# Reading an Antibody Interface on a DUF3037 Protein

The surface this antibody covers combines a β-strand, neighbouring helices and nearby loops, with hydrophobic side chains mixed among polar and charged ones. It belongs to our target, a DUF3037 domain-containing protein from Bacteroidota. Every structure and binding outcome here is a prediction, with no experimental measurement behind it.

Target sequence: MPEKTLYEYAVVRLVPRVEREEFINVGVALYCRKNRFANVLFHIDETRAHLLCPDVDLEMIRKHLESFVKICVGDKDGGKLATLDLTERFRWLTANRSTVIQCSPVHPGLCNDPAVTLQLLFEKLVL

Starting antibody Fv: VH: QVQLQESGPGLVKPSETLSLTCTVSGFSVSSSFLHWVRQAPGKGLEWLGVIRPDGDTYYNTPFTSRLTISVDTSKNQFSLKLSSVTAADTAVYYCARSIALGRYHWGQGTLVTVSS VL: EIVLTQSPDFQSVTPKEKVTITCRASQSISNFVHWYQQKPDQSPKLLIKHGWQSASGIPSRFSGSGSGTDFTLTINSLEAEDAATYYCQQSLNGLTTFGQGTKLEIK

Modelled complex:
């Protein structure tokens, strides 16, 4: 019987005003070393975002999230951070920061297919 | 290597049930998002529905009363049943596997003709 | 229900020219849009996933852009083998909708 593999995930949060510590979930990042998998899915509920901060620049936030994805997957257009090793990219992306895009603590789990697990977590936690 | 192959009758009579099976290899049906898509001759792609890894099904609105998608984990197959067919259901039927990253692995397609 | 509307429905094009096909979603789908090429009697072939990411083995002349509700597939310097029907697809929440298709033919 094939053995499940260890994965780690973090919730990606939009914190429009960092000093208020209010946030909405906007994505999930998932990493599985054995499968050499790292990816992120994101979606912003614009109504909730504007309720937290009427002046939030959602276009700038989307561009930051796209950069987050490029770094996570190691895309050639993701700059120097995207050239780091898979583990280093995930650790860098999920490190604690006082920015408008933050991550939850990293949570471990076991999966058969990390891409399927990422989809299921995204649907549960973000949508 | 991931492969999907549709099988079933090529001809179905009106008012009867269209039944197709997708046999898969290279992945488990129990851990995948599994879709049926069809294409009427000369027309565009029409998504029929999905069965999810947790077993829940979601069907495109016009088909909610007629469509059943199910999984047979022991045979590593999933199936489609479409009841009360008419000539409008004549199409090439594709099975497909997808993941959150939007990648479909498609079967080759099988033509089903609904005719007396 | 999310509806995808492509434009144009049909375009006759000259080789070497730049071609742009658009897809509009009835609500925001972030970057959960994918582009497929389908030639007669073939299964659809994935070109672009998640708005801009090229699928494996796809020529660099194909690119995608856009986010939210408005998406574009671009073919820079069209080749004769690019005559086909092109579909956009959304996959937000694991559900699927296809655009109506855009047929490209060579002049």
């Amino acid at each position: 019987m094939p053995e499940k593999t260890l994965y780690e995930y973090a919730v990606v949060r939009l914190v429009p005003r960092v000093e208020r510590e209010e946030f909405i979930n906007v994505g999930v990042a998932l990493y599985c070393r054995k499968n050499r998998f790292a990816n992120v899915l994101f979606h912003i509920d614009e109504t909730r975002a504007h309720l937290l901060c009427p002046d939030v620049d959602l276009e700038m936030i989307r561009k930051h999230l796209e950069s987050f994805v490029k770094i996570c997957v190691g895309d050639k257009d993701g700059g120097k951070l995207a050239t780091l090793d898979l583990t280093e990219r995930f650790r860098w992306l999920t490190a604690n920061r006082s920015t408008v895009i933050q991550c939850s603590p990293v949570h471990p789990g076991l999966c058969n297919d990390p891409a399927v697990t990422l989809q299921l977590l995204f649907e549960k936690l973000v949508l | 290597q991931v492969q999907l192959q549709e099988s079933g009758p090529g001809l179905v009579k009106p008012s009867e049930t269209l039944s197709l099976t997708c046999t898969v290899s290279g992945f488990s049906v129990s851990s995948s998002f599994l879709h049926w898509v069809r294409q009427a001759p000369g027309k565009g792609l029409e998504w029929l529905g999905v069965i999810r890894p947790d077993g829940d099904t979601y069907y495109n609105t016009p088909f909610t009363s007629r469509l059943t998608i199910s999984v047979d984990t022991s045979k590593n197959q999933f199936s489609l049943k479409l009841s009360s067919v008419t000539a409008a259901d004549t199409a090439v039927y594709y099975c497909a596997r997808s993941i959150a990253l939007g990648r479909y692995h498609w079967g080759q397609g099988t033509l089903v003709t609904v005719s007396s | 229900e999310i509806v995808l509307t492509q434009s144009p429905d049909f375009q006759s094009v000259t080789p070497k020219e730049k071609v742009t096909i658009t897809c509009r979603a009835s609500q925001s789908i972030s970057n959960f849009v994918h582009w497929y090429q389908q030639k007669p009697d073939q299964s659809p072939k994935l070109l672009i996933k998640h708005g801009w990411q090229s699928a494996s083995g796809i020529p660099s002349r194909f690119s995608g852009s856009g986010s939210g509700t408005d998406f574009t597939l671009t073919i820079n310097s069209l080749e004769a083998e690019d005559a086909a029907t092109y579909y956009c697809q959304q996959s937000l929440n694991g559900l699927t909708t296809f655009g109506q298709g855009t047929k490209l033919e060579i002049k």

Numbering runs sequentially along each chain rather than following an antibody scheme. Each round modifies the running best and is compared with it.

## Round 1

Heavy-chain Ser32, in CDR-H1, has no stable contact, while Ile99, in CDR-H3, rests against target Ala115. In what direction, if any, would heavy-chain S32Y+I99E move binding?

Prediction: Sharply upward. Both substitutions enter the running best.

Heavy-chain Tyr32 hydrogen-bonds to target Asp113 and lies against it and Val116, reaching farther than serine can. Heavy-chain Glu99 brings a like charge near Asp113, and heavy-chain Arg97 loses its salt bridge to that residue. The new contacts may outweigh these costs, but the substitutions are not tested separately.

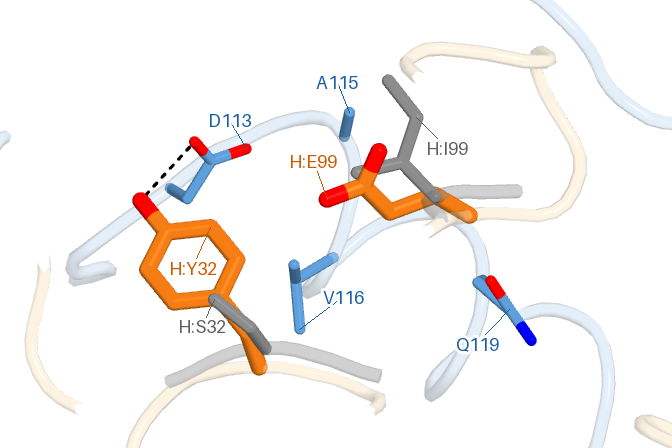
Heavy-chain S32Y+I99E near target Asp113, Ala115 and Val116, with old side chains gray, new ones orange and target residues blue. Here and below, any dashes link polar atoms that lie close in one sampled model; the text follows the consensus of the predictions, so the two can differ.

## Round 2

Heavy-chain Leu101, in CDR-H3, meets Asn39 and Leu41 on the target's strand. Light-chain Trp52, in CDR-L2, touches target Lys70 and Asp75. Consider heavy-chain L101G + light-chain W52F. Does it raise, lower or preserve binding?

Prediction: Lowers it greatly.

Heavy-chain Gly101 only grazes target Gln119. Light-chain Phe52 keeps the tryptophan's partners and adds target Val69, and light-chain His50 reaches target Leu41. These gains apparently cannot replace a leucine against the strand.

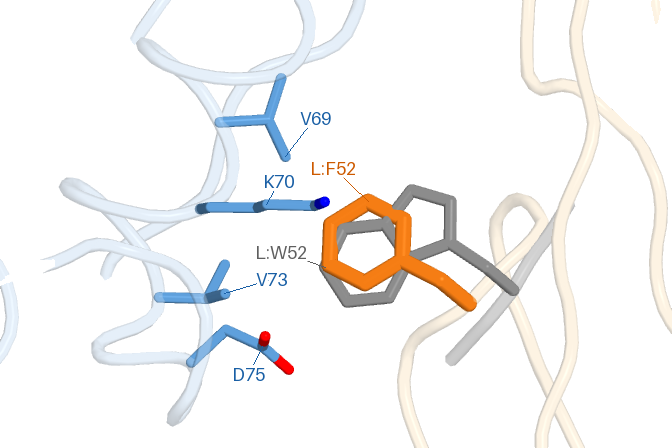
Light-chain W52F beside target Val69, Lys70, Val73 and Asp75.

## Round 3

Heavy-chain Tyr58, in CDR-H2, has no regular target partner; light-chain Trp52 contacts target Lys70 and Asp75. Should heavy-chain Y58K + light-chain W52F be avoided?

Prediction: Not necessarily; it is about neutral, and the running best stands.

Heavy-chain Lys58 is also unengaged, while light-chain Phe52 adds target Val69 and Val73. On the heavy chain, Glu99 gains target Ala115, but Phe33 loses target Val116 and Leu101 loses target Asn39. The smaller ring seems tolerable, which casts suspicion on the glycine in round 2.

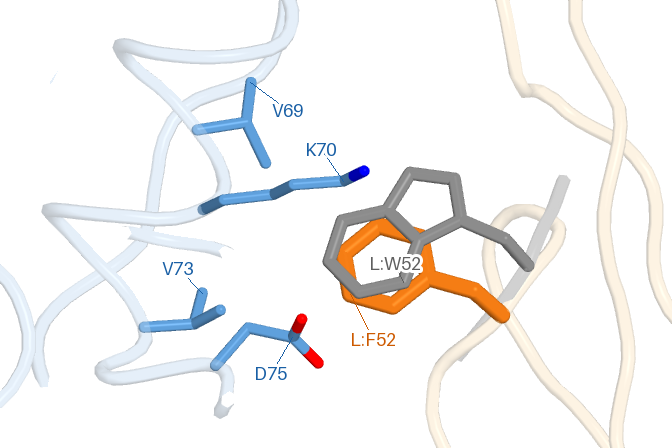
Light-chain W52F with target Val69, Lys70, Val73 and Asp75.

## Round 4

Heavy-chain Ser31, in CDR-H1, brushes target Asn112 and Val116. Light-chain Trp52 meets target Lys70 and Asp75, while light-chain Leu95, in CDR-L3, has no lasting contact. What is your best estimate for heavy-chain S31D + light-chain W52F+L95P: does it strengthen, weaken or preserve binding?

Prediction: Weakens it severely, by this estimate.

No reliable bound arrangement emerges, so contacts cannot explain the loss. Proline might distort CDR-L3, but that is conjecture.

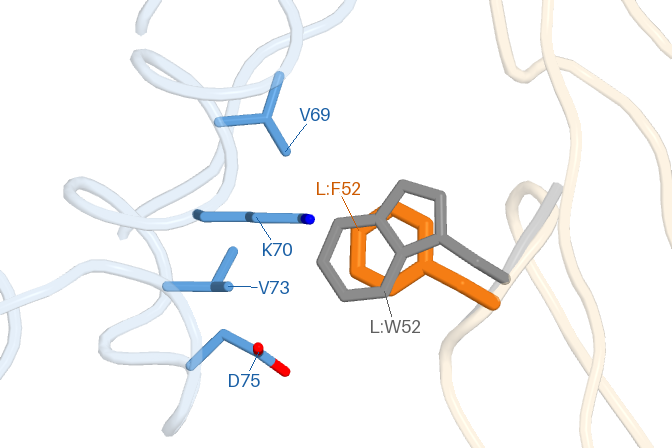
Light-chain W52F, laid onto the earlier design's pose, near target Val69, Lys70, Val73 and Asp75.

## Round 5

Heavy-chain Glu99 sits near the similarly charged target Asp113, and heavy-chain Leu101 covers target Asn39 and Leu41. Which way, if any, would heavy-chain E99I+L101G move binding?

Prediction: Far downward.

The restored isoleucine regains target Ala115, but the glycine merely skims target Gln119. Relieving the charge repulsion seems too little to pay for the lost strand contacts.

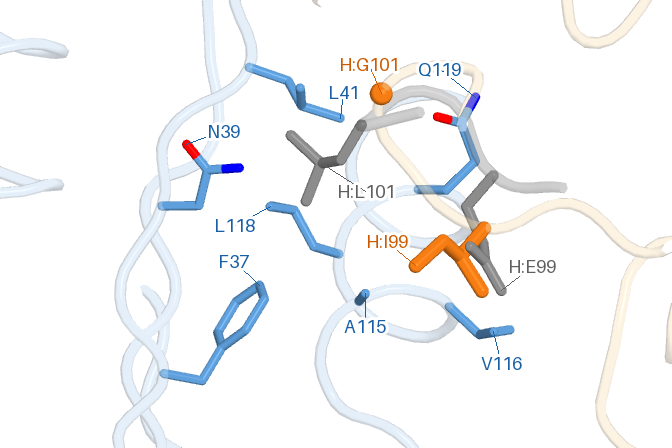
Heavy-chain E99I+L101G among target Asn39, Leu41, Ala115 and Gln119.

## Round 6

Heavy-chain Ser31 grazes target Asn112 and Val116, heavy-chain Arg103 in CDR-H3 has no consistent partner, and light-chain Trp52 touches target Lys70 and Asp75. Consider heavy-chain S31D+R103L + light-chain W52F. Does it raise, lower or preserve binding?

Prediction: Lowers it.

The aspartate hydrogen-bonds to target Asn112, the phenylalanine adds target Val69, and the new leucine finds no partner. Heavy-chain Ala100 loses target Gln119, while heavy-chain Leu101 trades target Asn39 for Gln119. CDR-H3 may be settling less favourably.

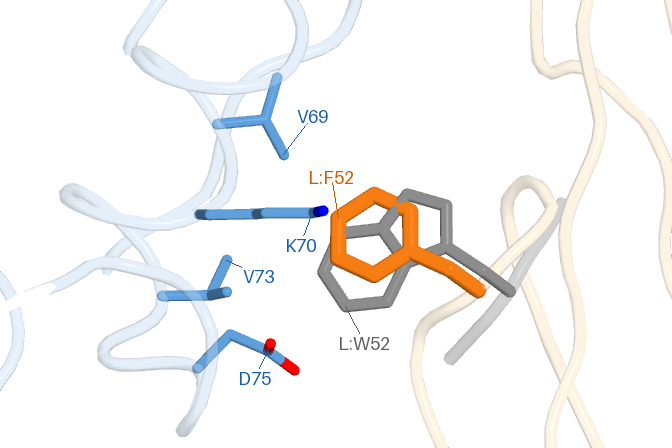
Light-chain W52F near target Val69, Lys70, Val73 and Asp75.

## Round 7

In CDR-L1, light-chain Ser28 lightly touches target His43, Glu46 and Arg62, and light-chain Phe32 presses against target Leu41 and Phe122. Should light-chain S28R+F32I be avoided?

Prediction: Yes, binding drops steeply.

The antibody cannot be placed with confidence. Isoleucine may cover the hydrophobic patch less well than a ring, and arginine may repel target Arg62, but neither idea is tested alone.

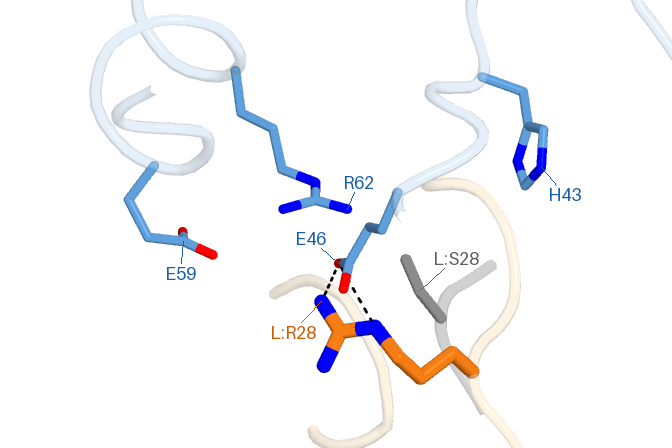
Light-chain S28R with target His43, Glu46, Glu59 and Arg62.

## Round 8

Heavy-chain Arg103 lacks a stable contact. In CDR-L3, light-chain Leu92 lies against target His43 and Leu127, and light-chain Asn93 brushes target Glu123 and Leu127. Would you estimate that heavy-chain R103D + light-chain L92R+N93H strengthens, weakens or preserves binding?

Prediction: Weakens it greatly, by this estimate.

The complex is too uncertain to read. Reversing a CDR-H3 charge and putting a charge at a hydrophobic contact could each contribute.

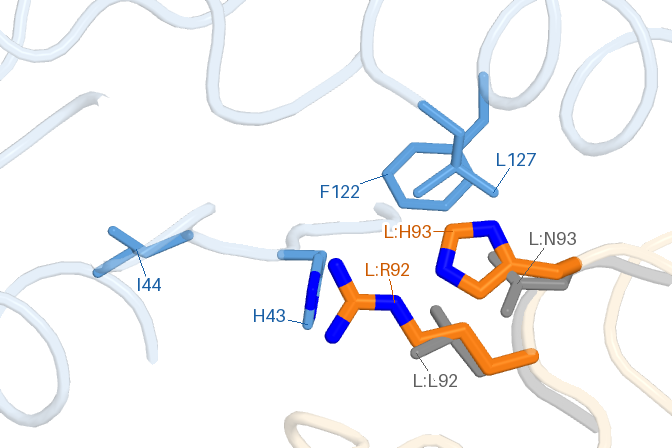
Light-chain L92R+N93H, laid onto the earlier design's pose, near target His43, Ile44, Phe122 and Leu127.

## Round 9

Heavy-chain Tyr32 engages target Asp113 and Val116, heavy-chain Leu101 meets target Asn39 and Leu41, and light-chain Trp52 touches target Lys70 and Asp75. In what direction, if any, would heavy-chain Y32G+L101T + light-chain W52F move binding?

Prediction: Steeply downward.

The glycine scarcely reaches target Val116, and the threonine holds no contact. The phenylalanine adds target Val69, and heavy-chain Arg97 recovers its salt bridge to target Asp113. Shrinking both heavy-chain side chains probably costs more than these gains return.

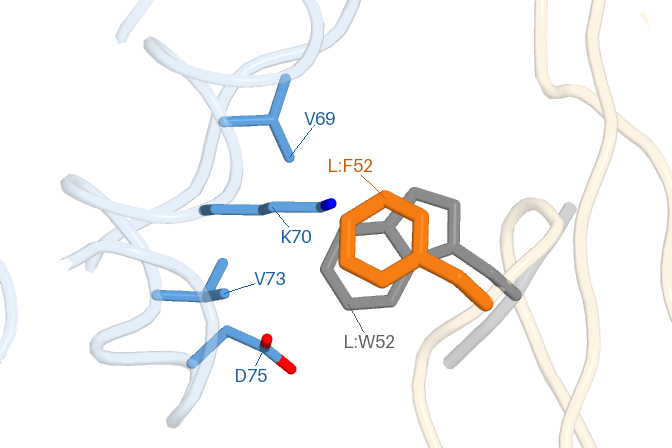
Light-chain W52F alongside target Val69, Lys70, Val73 and Asp75.

## Round 10

In CDR-L1, light-chain Ile29 grazes target His43, while light-chain Ser30 nestles against target Phe42 and His43, hydrogen-bonding to the latter. Consider light-chain I29Q+S30F. Does it raise, lower or preserve binding?

Prediction: Lowers it by a wide margin.

There is no dependable pose to inspect. Phenylalanine cannot supply serine's hydrogen bond and may crowd the strand, while glutamine could unsettle the loop's internal packing.

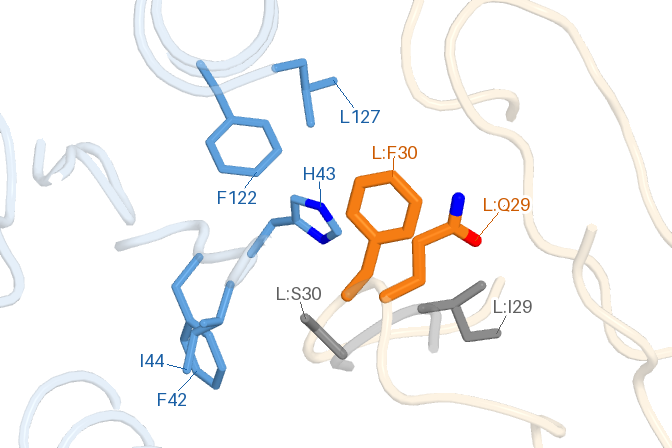
Light-chain I29Q+S30F beside target Phe42, His43 and Ile44.

## Round 11

Heavy-chain Arg103 has no settled partner, and light-chain Leu92 rests on target His43 and Leu127. Should heavy-chain R103S + light-chain L92Q be avoided?

Prediction: Yes, binding falls sharply.

The binding geometry is unresolved. As in round 8, a polar replacement may spoil the leucine's packing, but both rounds also remove heavy-chain Arg103, so the causes stay entangled.

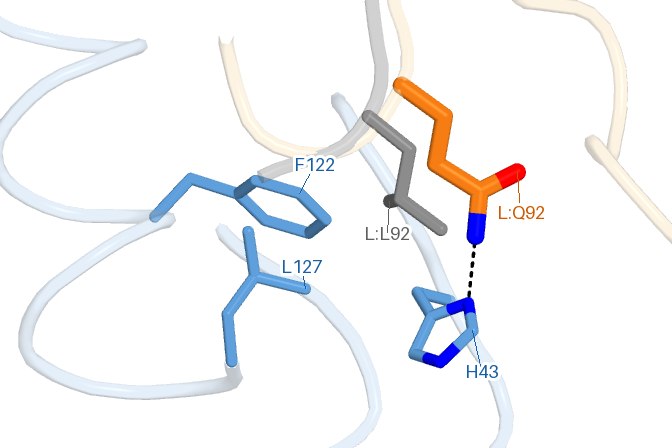
Light-chain L92Q near target His43, Phe122 and Leu127.

## Round 12

Heavy-chain Phe33, in CDR-H1, spans Val116, Gln119 and Leu120 on a target helix. Light-chain Ser28 skims target His43, Glu46 and Arg62. By your best estimate, does heavy-chain F33I + light-chain S28D strengthen, weaken or preserve binding?

Prediction: Weakens it heavily.

The isoleucine keeps only target Val116. The aspartate forms a salt bridge with target Arg62 but approaches the negative Glu46, and heavy-chain Ser31 gains packing against target Asn112. Lost helix coverage plausibly outweighs that mixed electrostatic bargain.

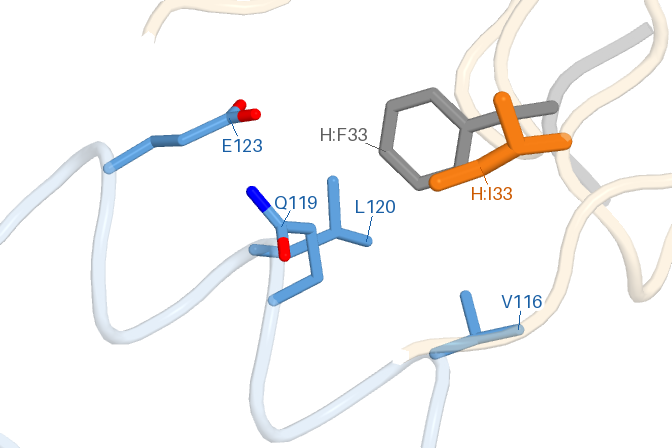
Heavy-chain F33I with target Val116, Gln119, Leu120 and Glu123.

## Round 13

Heavy-chain Ser31 makes glancing contact with target Asn112 and Val116, as light-chain Asn93 does with target Glu123 and Leu127. Which way, if any, would heavy-chain S31L + light-chain N93M move binding?

Prediction: Downward.

The leucine settles against target Asn112 and the methionine against target Leu127. These closer contacts do not explain the decline, a reminder that added packing need not improve a design.

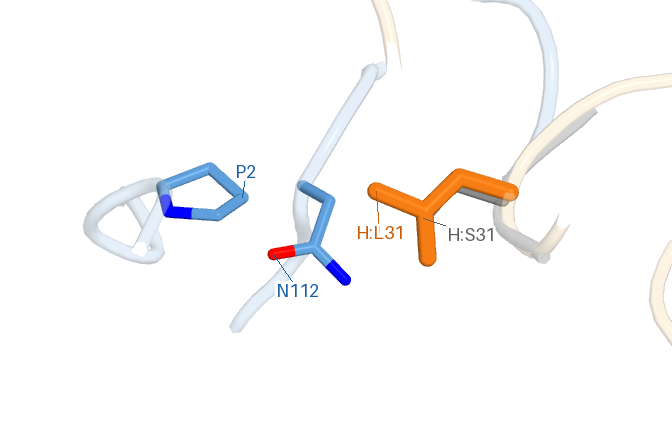
Heavy-chain S31L near target Pro2 and Asn112.

## Round 14

Heavy-chain Phe33 covers target Val116, Gln119 and Leu120; light-chain Phe32 covers target Leu41 and Phe122; light-chain Trp52 meets target Lys70 and Asp75. Consider heavy-chain F33R + light-chain F32L+W52R. Does it raise, lower or preserve binding?

Prediction: Lowers it drastically.

No trustworthy complex results. Removing these rings probably sacrifices broad packing surfaces, and arginine may suit the hydrophobic patches poorly, though no single substitution can be blamed.

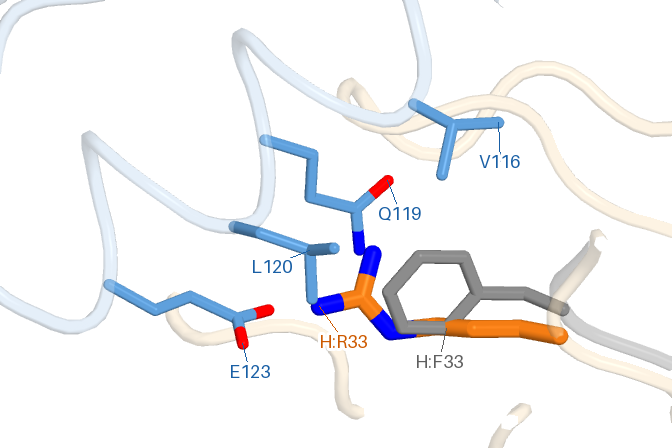
Heavy-chain F33R, laid onto the earlier design's pose, beside target Val116, Gln119, Leu120 and Glu123.

## Round 15

Heavy-chain Leu101 contacts target Asn39 and Leu41, while heavy-chain Arg103 has no persistent contact. Should heavy-chain L101P+R103Q be avoided?

Prediction: Yes, binding drops.

The proline leans on target Gln119 instead of the strand, and the glutamine stays unengaged. Heavy-chain Glu99 gains target Ala115, and light-chain Trp52 hydrogen-bonds to target Glu66. Like glycine and threonine, proline seems to lack leucine's reach.

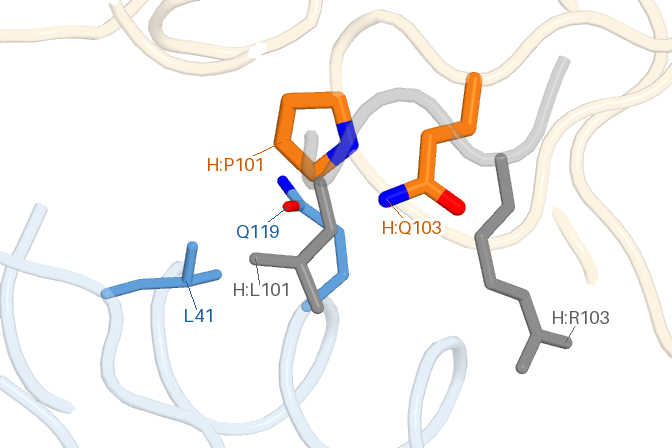
Heavy-chain L101P+R103Q near target Leu41 and Gln119, with the old binder laid onto the new pose.

## Round 16

Neither heavy-chain Tyr104, in CDR-H3, nor light-chain Ala55, in CDR-L2, holds a target contact; light-chain Trp52 touches target Lys70 and Asp75. What is your best estimate for heavy-chain Y104A + light-chain W52F+A55V: does it strengthen, weaken or preserve binding?

Prediction: Strengthens it, by this estimate. All three substitutions join the running best.

Light-chain Phe52 covers target Val69, Lys70, Val73 and Asp75, while the new alanine and valine remain unengaged. Light-chain Ser30 gains a hydrogen bond to the backbone of target Phe42, and light-chain Gln53 gains one to target Asn39. Heavy-chain Glu99 no longer crowds target Asp113.

Since light-chain W52F makes the same contacts in the neutral round 3, its companions may help indirectly by repositioning the loops. The gain belongs to the combination.

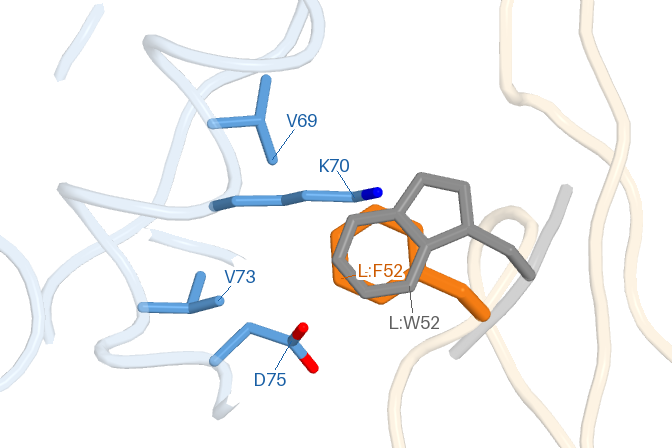
Light-chain W52F next to target Val69, Lys70, Val73 and Asp75.

## Round 17

Heavy-chain Asp56, in CDR-H2, has no stable target partner. In the running best, heavy-chain Arg103 now forms a salt bridge with target Asp113 and touches Ala115. In what direction, if any, would heavy-chain D56N+R103L move binding?

Prediction: Downward.

Neither new side chain engages the target. Heavy-chain Leu101 gains target Gln119, while light-chain Phe52 loses target Val73. The missing salt bridge is a likely cause, though it is not isolated.

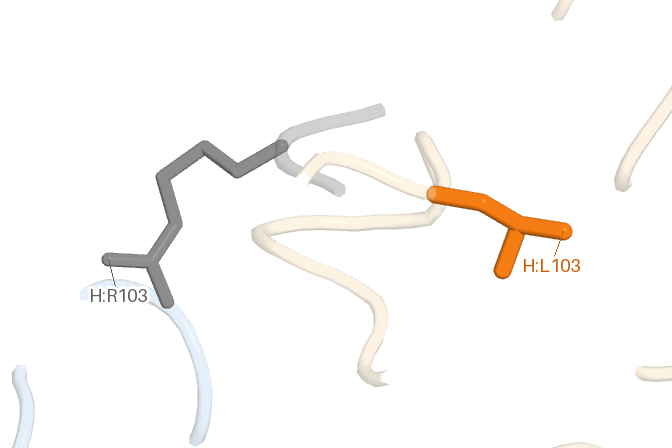
Heavy-chain R103L, with the old binder laid onto the new pose and no target residue close enough to draw.

## What does this target want from a binder?

The overall best comes from round 16 and carries heavy-chain S32Y+I99E+Y104A and light-chain W52F+A55V. Its interface is confidently modelled, and its predicted binding is far better than the starting antibody's.

Final sequence: VH: QVQLQESGPGLVKPSETLSLTCTVSGFSVSSYFLHWVRQAPGKGLEWLGVIRPDGDTYYNTPFTSRLTISVDTSKNQFSLKLSSVTAADTAVYYCARSEALGRAHWGQGTLVTVSS VL: EIVLTQSPDFQSVTPKEKVTITCRASQSISNFVHWYQQKPDQSPKLLIKHGFQSVSGIPSRFSGSGSGTDFTLTINSLEAEDAATYYCQQSLNGLTTFGQGTKLEIK

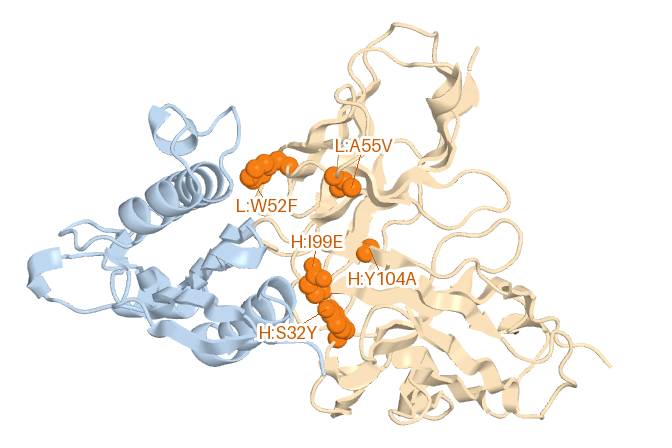
The whole final complex, with the target pale blue, the binder pale orange and side chains that differ from the start as orange spheres.

Along the target's strand, the predictions favor hydrophobic reach paired with well-placed hydrogen bonds. Heavy-chain Leu101 fits among target Phe37, Asn39, Leu41, Ala115 and Leu118. Light-chain Phe32 lays a ring over target Leu41 and Phe122, and light-chain Leu92 meets target His43. Light-chain Ser30 and Gln53 supply the polar links.

Around target Val116, they favor aromatics at heavy-chain positions 32 and 33, with the tyrosine hydrogen-bonding to target Asp113. Heavy-chain Ala100 bonds through its backbone to target Gln119, and the positive heavy-chain Arg103 and Arg52 pair with target Asp113 and Glu123, respectively. Near target Val69 and Lys70, light-chain position 52 accommodates either phenylalanine or tryptophan, while light-chain framework Ser67 hydrogen-bonds to target Glu66.

The predictions disfavor shortening heavy-chain Leu101, replacing heavy-chain Arg103, trading the interface rings for non-aromatic side chains, enlarging light-chain Ser30 and making light-chain Leu92 polar. Because every round combines substitutions, these preferences are inferences. Together they favor keeping the central packing intact over collecting new contacts at the rim.